Substitutions in a nanobody designed against an NmrA-like domain-containing protein

The target is an NmrA-like domain-containing protein from Dikarya: MSATFRLVTVNTAPERAKRLIGRVVEDVKDRYTIIHVANVERIEEVKPTLERERPDVLFTASMWTPEQAKEIVLIAQELIPGIKTFSIPYGFQVEKGPDAVVEHIKENLPAILEPGRTAQL

The starting binder is a nanobody (VHH), numbered sequentially along its chain: QVQLQESGGGLVQAGGSLRLSCAASGFKKDRDSAGWYRQAPGKEREFVAWIFIDGTPIYADSVKGRFTISRDNAKNTVYLQMNSLKPEDTAVYYCARIEFDDDDDDMYWGQGTQVTVSS

Predicted structure:
């Protein structure tokens, strides 16, 4: 059983990422073990960070345009086939607030973390 | 000291237009994310519009096509052009600004300006 998920976030605001993810991790600790291993502030740092950390999951924060979020996800998928990804919609935190971001992530965690088996490589 | 000052509110007939301004002072950065929220009596404050550092705007569905957010970096001022106003737009409009840095995610708020749209 894989109970541990290593997470990289892509967020221009690293302290905000730490706070929001910390709330998610605490709230779901009875179901999942999530370790926030790094935050990436710039798109060009995504590839080297993923090469180093080899995470299970990548989240993109709400300040990335749909085009930027798609770019980040494609980089991750090319480097780590089978990586789980989730993008917070552009502008979501400004529109809905940080509490809504935490709840949005929590609502989607089963679909993110539990879809089918990872391909064997 | 950090301050946000809204202006441009008032009474306007339905279908009319207003332009709100939000002048900022005391901030260390001359560019950041800023926007507008509104609160009608007895209701929760709601998002209206936001302009990101790169100038990209986003809007609440209820105002898309009618409102335009913009800014003038030289004046450190953010504007909300409100066209085709409806009685439902009646609210206190608040300017908000985020100053991003490594240790700070505080949102700063103005004191609000009343917009009243009569039928």
């Amino acid at each position: 059983m894989s109970a541990t998920f290593r997470l990289v976030t892509v967020n221009t605001a690293p302290e905000r990422a730490k706070r929001l993810i910390g709330r998610v991790v605490e709230d779901v600790k009875d179901r999942y073990t999530i370790i926030h291993v790094a935050n990436v502030e710039r798109i060009e740092e995504v590839k080297p960070t993923l090469e180093r950390e080899r995470p299970d999951v990548l989240f993109t924060a709400s300040m990335w345009t749909p085009e930027q979020a798609k770019e980040i996800v494609l980089i991750a998928q090319e480097l780590i086939p089978g990586i789980k990804t989730f993008s917070i919609p552009y502008g979501f935190q400004v529109e809905k607030g940080p509490d809504a971001v935490v709840e949005h992530i929590k609502e989607n965690l089963p679909a993110i973390l539990e879809p089918g088996r990872t391909a064997q490589l | 000291q950090v301050q946000l000052q809204e202006s441009g509110g008032g009474l306007v007939q339905a279908g009319g237009s207003l332009r709100l301004s939000c002048a900022a002072s005391g901030f260390k950065k001359d560019r950041d994310s800023a926007g507008w929220y509104r609160q009608a009596p007895g209701k929760e404050r709601e998002f209206v519009a936001w302009i990101f550092i790169d100038g990209t705007p986003i809007y609440a569905d209820s105002v898309k096509g009618r409102f335009t957010i913009s800014r003038d970096n030289a004046k450190n001022t953010v504007y909300l052009q409100m066209n085709s106003l409806k009685p439902e737009d009646t609210a206190v409009y608040y300017c908000a600004r985020i100053e991003f840095d490594d240790d700070d995610d505080d949102m700063y708020w103005g004191q609000g300006t009343q917009v009243t749209v009569s039928s």

All structures and effects on binding described here are computational predictions, not measurements.

Step 1 introduces F52->Q + F100->Q into the starting binder, whose F52 (CDR2) lies against target Y90 and whose F100 (CDR3) lies against target A13. The pair is predicted to weaken binding, and the starting design remains the incumbent. The variant cannot be placed reliably on the target. Trading two aromatic rings for flexible amides probably costs nonpolar contact, although the share of each is unknown.

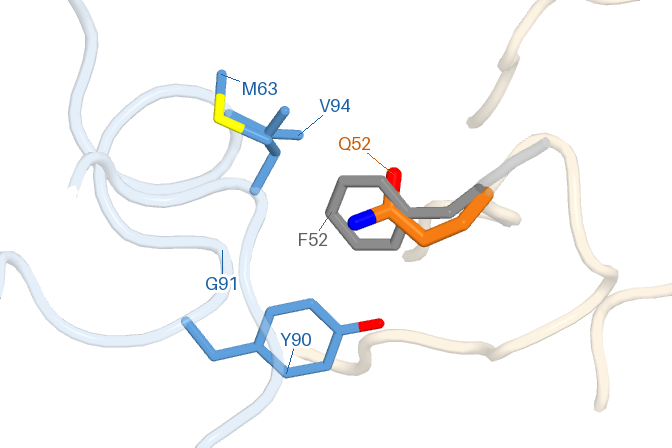
F52->Q is overlaid on the earlier design's pose, with the old side chain in gray, the new one in orange and target M63, Y90, G91 and V94 in blue. Throughout, dashed lines are the polar contacts of just the one model drawn; only those that persist from model to model count as bonds in the text.

Step 2 is W50->M + I98->T. W50, in CDR2, rests on target V94, while I98, in CDR3, only grazes target R16. Predicted binding weakens, and neither substitution is kept. No dependable model of the complex emerges. Methionine is hydrophobic but lacks the broad, rigid face of tryptophan, which may matter here, though the threonine could also contribute.

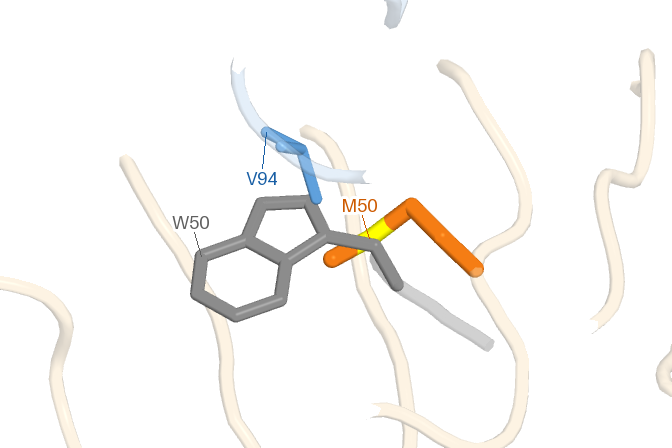
Binder W50->M is shown with target V94.

In step 3, I98->V + F100->Y alters the light contact with target R16 and the ring beside target A13. The combination is predicted to weaken binding and is dropped. Both changes are conservative, one removing a methyl group and the other adding a hydroxyl. With the variant's placement uncertain, the contacts offer no explanation.

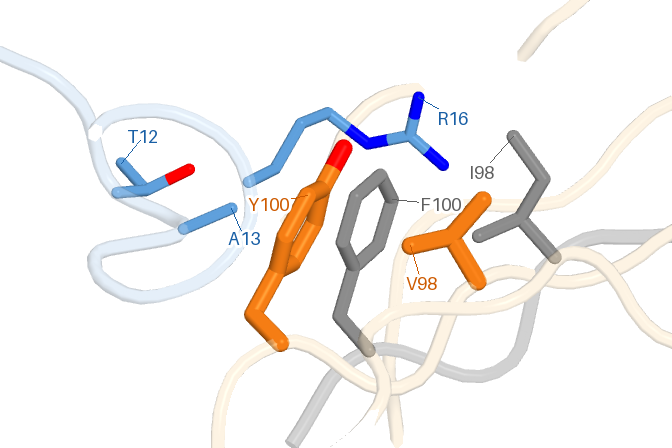
Binder I98->V + F100->Y is shown with target T12, A13 and R16.

Step 4, F52->Y + I58->Q, changes two CDR2 residues that meet target Y90, with I58 also covering target G91. Binding is predicted to weaken, so the incumbent stands. The bound arrangement is unresolved. A polar amide may be a poor replacement for an aliphatic group on this surface, but its effect is not separated from that of the tyrosine.

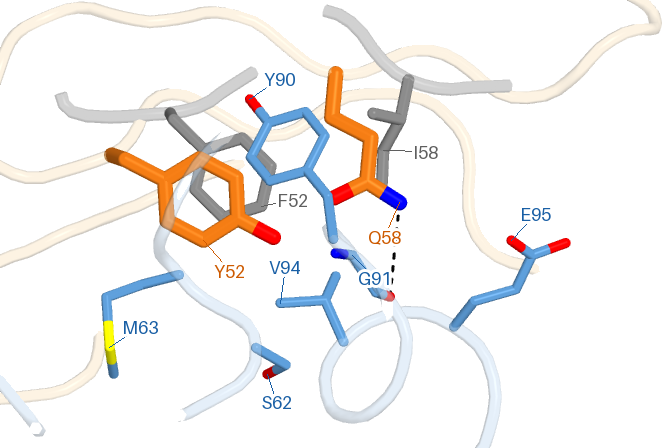
Binder F52->Y + I58->Q is shown with target S62, M63, Y90, G91, V94 and E95.

Step 5 makes W50->V + D103->H, replacing the ring on target V94 and a CDR3 aspartate that just reaches target E15. These substitutions are predicted to weaken binding and are discarded. The variant has no well-defined position on the target. Any benefit from removing an acid near E15 may be outweighed by the much smaller side chain at position 50.

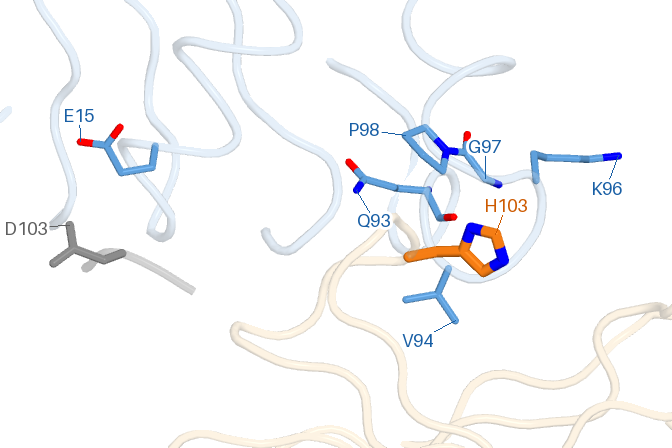
Binder D103->H is overlaid on the earlier design's pose, with target E15, Q93, V94, K96, G97 and P98.

Step 6 applies W50->T alone, again at the contact with target V94. The substitution is predicted to weaken binding and is not retained. Although no trustworthy complex results, this step isolates position 50. The likely reason is that a short, polar side chain cannot cover the valine as an indole ring does.

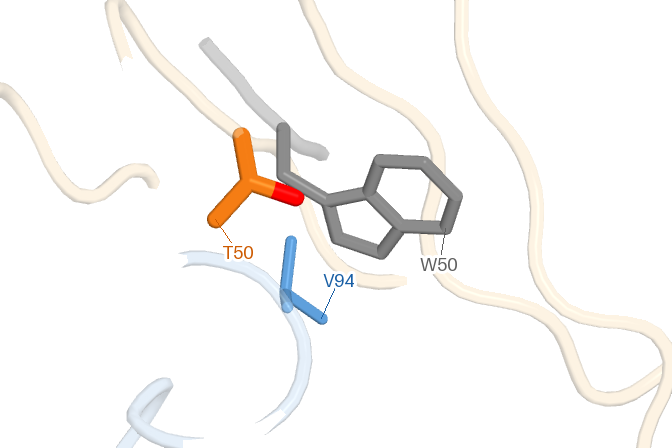
Binder W50->T is shown with target V94.

Step 7 is D54->L + I58->L, both in CDR2. D54 has no consistent partner on the target, and I58 sits against target Y90 and G91. The pair is predicted to strengthen binding, and the variant becomes the incumbent. L54 now meets target T12 and W64, while L58 keeps the contacts of the isoleucine. The binder also shifts, so that its P57 backbone hydrogen-bonds to target Y90 and its F100 reaches target P14. A new hydrophobic contact in place of an unpartnered acid is a plausible source of the gain, but the altered shape at position 58 and the shift may matter too.

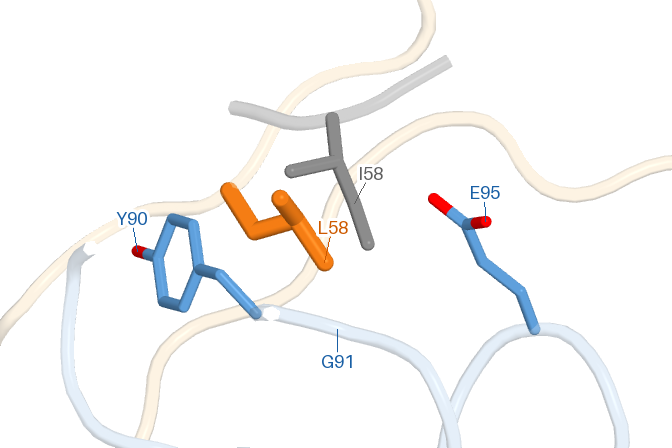
Binder I58->L is shown with target Y90, G91 and E95.

In step 8, F100->Y adds a hydroxyl to the ring that contacts target A13 and P14. Predicted binding strengthens, and Y100 is carried forward. The tyrosine touches the same residues, so the contacts do not account for the gain. This substitution also belongs to the unfavorable pair in step 3, which suggests that I98->V or the earlier binding geometry makes the difference there.

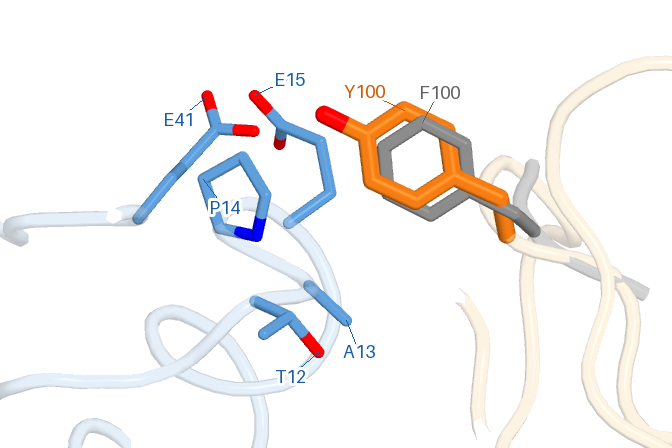
Binder F100->Y is shown with target T12, A13, P14, E15 and E41.

Step 9 tests W50->I, where the tryptophan still lies on target V94. This is predicted to weaken binding greatly, and W50 stays. The variant cannot be positioned with confidence. Isoleucine is strongly hydrophobic, so nonpolar character alone seems insufficient. Together with the methionine, valine and threonine variants, the result points to a need for the size and flat shape of tryptophan.

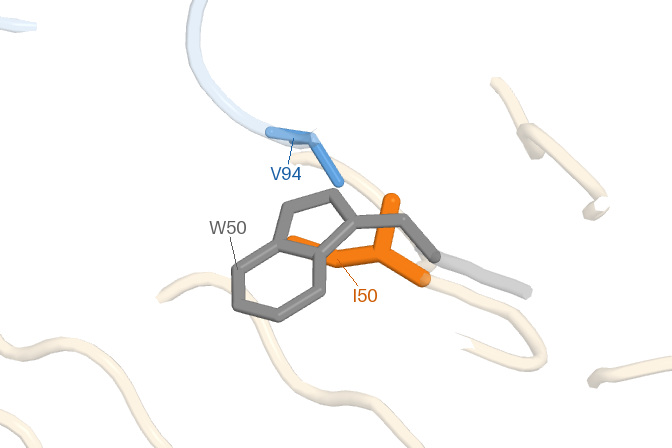
Binder W50->I is shown with target V94.

Step 10 combines F52->V + L58->P. In the incumbent, F52 is nestled among target M63, Y90 and V94, and L58 covers target Y90 and G91. A large weakening of binding is predicted, and the pair is rejected. No reliable bound structure is available. Valine is probably too short to span the phenylalanine's partners, and proline may distort the CDR2 backbone.

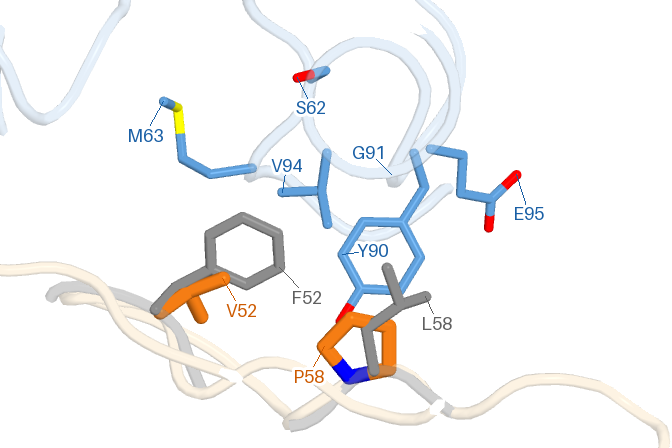
Binder F52->V + L58->P is overlaid on the earlier design's pose, with target S62, M63, Y90, G91, V94 and E95.

Step 11, P57->K + L58->R, replaces the proline whose backbone bonds to target Y90 and the leucine on target Y90 and G91. Binding is predicted to weaken sharply, leaving the incumbent in place. Yet K57 keeps the backbone hydrogen bond, and R58 retains the leucine's partners while adding a salt bridge to target E95. The contacts thus do not explain the loss. One possibility is that partly burying charged groups costs more than the salt bridge returns.

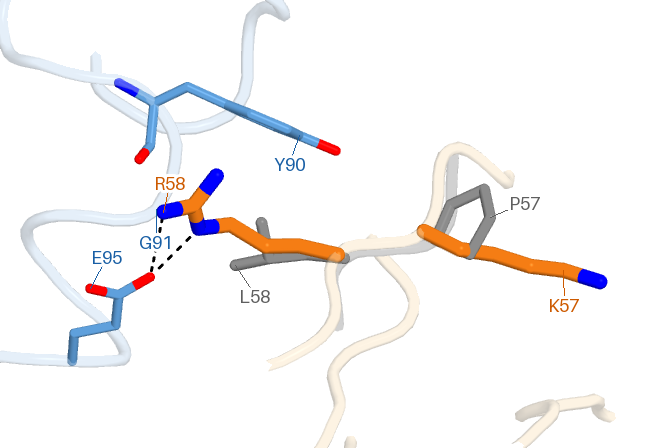
Binder P57->K + L58->R is shown with target Y90, G91 and E95.

Step 12 makes F52->Y + P57->L, at the ring touching target M63, Y90 and V94 and at the backbone link to Y90. Predicted binding is essentially unchanged, and the variant is not adopted. Y52 contacts M63 and Y90 but no longer V94, and binder D105 loses its contact with target P98. L57 preserves the hydrogen bond, as is reasonable for an interaction made by the main chain.

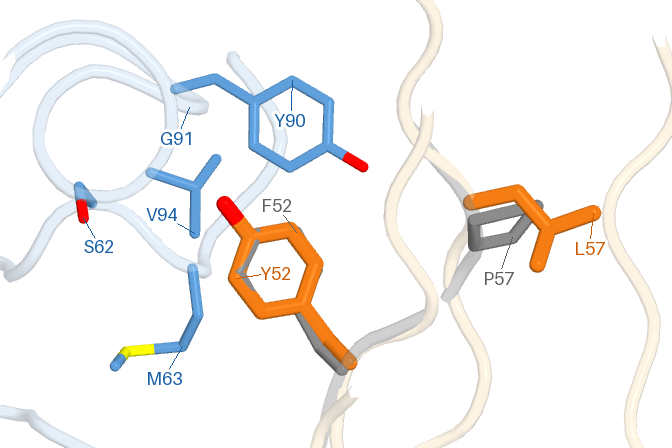
Binder F52->Y + P57->L is shown with target S62, M63, Y90, G91 and V94.

Step 13 is T56->N + D104->E. T56, in CDR2, brushes target T65 and Y90, and D104, in CDR3, makes a backbone hydrogen bond to target R16. The pair is predicted to leave binding about the same, so the incumbent is retained. N56 hydrogen-bonds to target Y90 and the backbone of target M63, and binder L58 gains contact with target E95. E104, however, loses the bond to R16 and only skims target R19. A gain in one loop may offset a loss in the other.

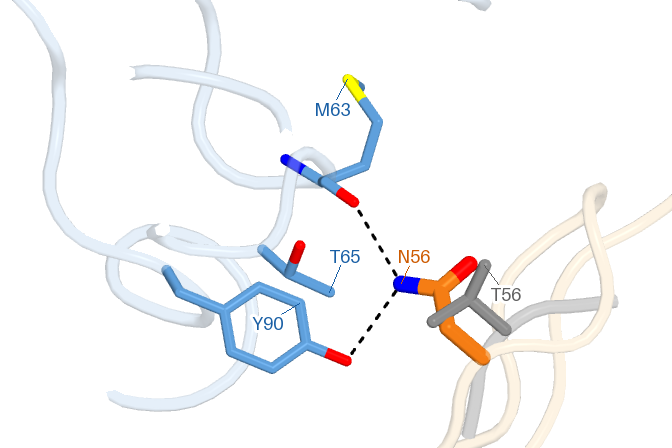
Binder T56->N is shown with target M63, T65 and Y90.

In step 14, P57->Y + L58->N changes the residue bonded through its backbone to target Y90 and its neighbor on target Y90 and G91. Predicted binding is much weaker, and both are set aside. The complex is too uncertain to assign contacts. As in step 4, an amide replaces an aliphatic side chain at position 58, a plausible liability, though the bulky tyrosine cannot be excluded as a cause.

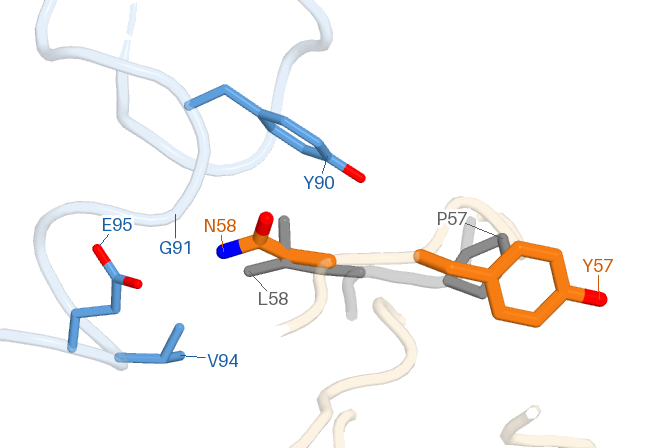
Binder P57->Y + L58->N is shown with target Y90, G91, V94 and E95.

Step 15 introduces F52->D + L58->Q, at side chains that together cover target M63, Y90, G91 and V94. This is predicted to weaken binding severely and is not carried forward. No convincing bound arrangement is found. A carboxylate and an amide both favor water, and probably gain little from lying against this largely nonpolar patch.

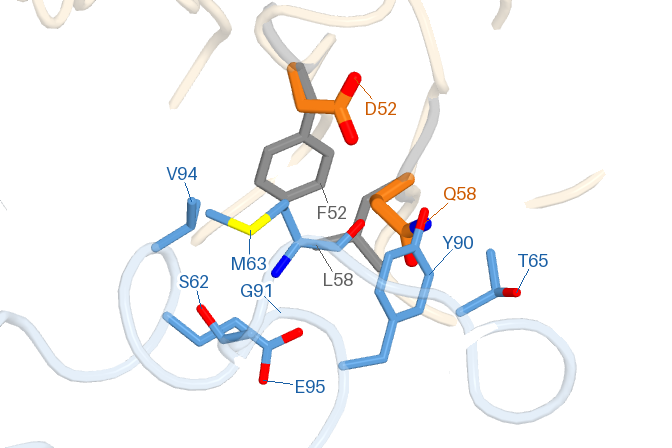
Binder F52->D + L58->Q is overlaid on the earlier design's pose, with target S62, M63, T65, Y90, G91, V94 and E95.

Step 16 makes the single substitution L58->W at the contact with target Y90 and G91. The predicted result is far weaker binding, and leucine is kept. The variant's position is undetermined, but because tryptophan is also hydrophobic, size or shape is the likely problem. Glycine lets a partner approach the target backbone closely, which may leave no room for an indole.

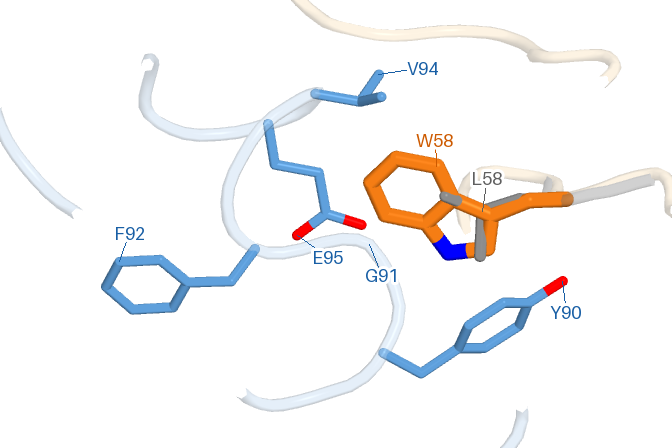
Binder L58->W is overlaid on the earlier design's pose, with target Y90, G91, F92, V94 and E95.

Step 17 is F52->Y + D104->K. F52 touches target M63, Y90 and V94, and the D104 backbone bonds to target R16. Together they are predicted to strengthen binding, giving a new incumbent. Y52 lies against M63 and Y90, and K104 keeps the backbone bond. Elsewhere, binder Y100 gains target T12 and binder M107 gains target V94, while binder D105 loses target P98. The neutral result with F52->Y in step 12 hints at a role for the lysine, but neither substitution is isolated. K104 forms no salt bridge, so a small resettling of CDR3 seems likelier than direct charge pairing.

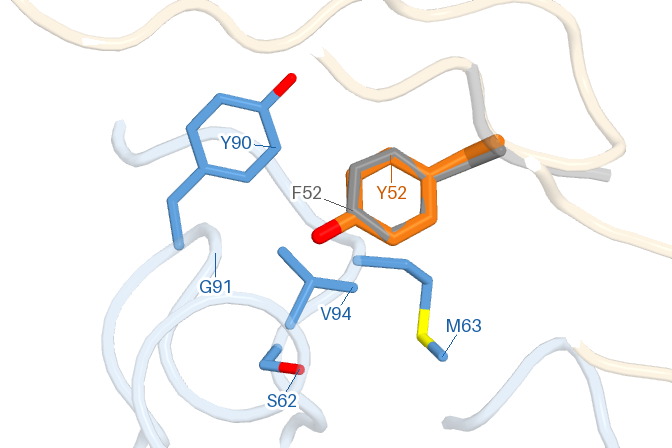
Binder F52->Y is shown with target S62, M63, Y90, G91 and V94.

Step 18 applies T56->N + P57->L, where T56 now rests against target Y90 and the P57 backbone bonds to the same residue. Binding is predicted to strengthen, and both substitutions are kept. N56 hydrogen-bonds to target Q68 and the backbone of target M63 while contacting target T65 and Y90, and L57 maintains the backbone bond. Asparagine can both donate and accept hydrogen bonds, which probably suits this polar edge of the site. Each substitution appears earlier in a neutral pair, so their value seems to depend on the accompanying residues.

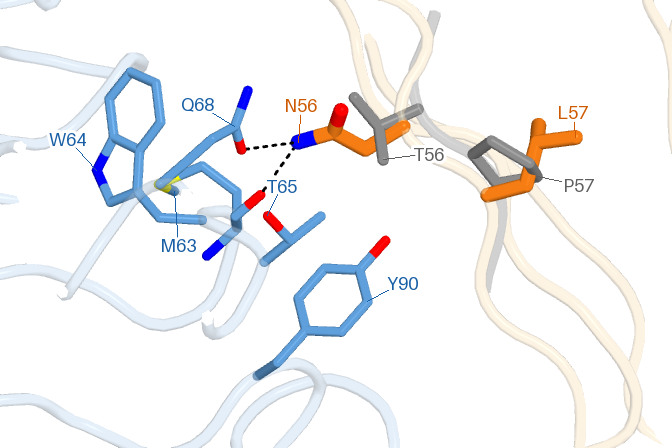
Binder T56->N + P57->L is shown with target M63, W64, T65, Q68 and Y90.

The best design overall is that of step 18, carrying F52->Y + D54->L + T56->N + P57->L + I58->L + F100->Y + D104->K. It is predicted to bind far more strongly than the starting design, and its interface is modelled with confidence.

Its sequence is: QVQLQESGGGLVQAGGSLRLSCAASGFKKDRDSAGWYRQAPGKEREFVAWIYILGNLLYADSVKGRFTISRDNAKNTVYLQMNSLKPEDTAVYYCARIEYDDDKDDMYWGQGTQVTVSS

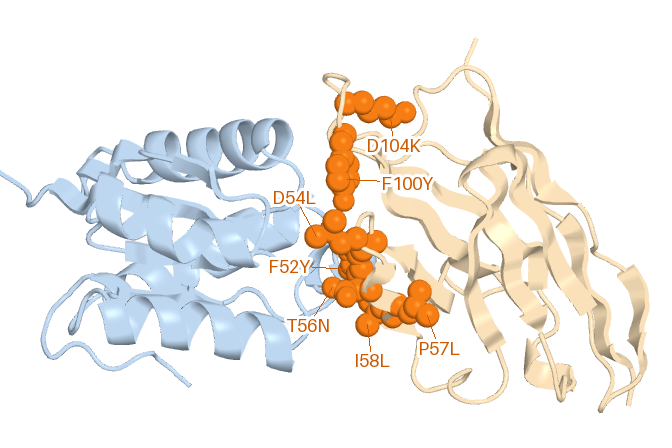
The whole final complex is shown with the target in pale blue, the binder in pale orange and the side chains that differ from the start as orange spheres.

Against this target, the predictions favor a binder that covers target M63, Y90, G91 and V94 with closely fitted aromatic and aliphatic side chains: tryptophan at position 50, phenylalanine or tyrosine at 52, and a medium aliphatic residue such as leucine at 58. Binder M107 and framework F47 also contact V94, and framework Y37 hydrogen-bonds to its backbone. Beside this patch, the favored design places leucine at 54 against target T12 and W64, and asparagine at 56 toward target Q68 and the M63 backbone. Positions 57 and 104 bond through their main chains, so the side chains there should preserve those bonds.

Along the target stretch from T12 to R19, the predictions favor tyrosine at binder position 100, which in the final model lies on T12 and A13 and hydrogen-bonds to T12. Salt bridges join binder D105 to target R19 and binder R31 to target E41, although neither is tested by substitution. The predictions argue against shrinking W50, removing the ring at 52, or placing polar, charged, proline or oversized residues at 58, even where a new salt bridge can form.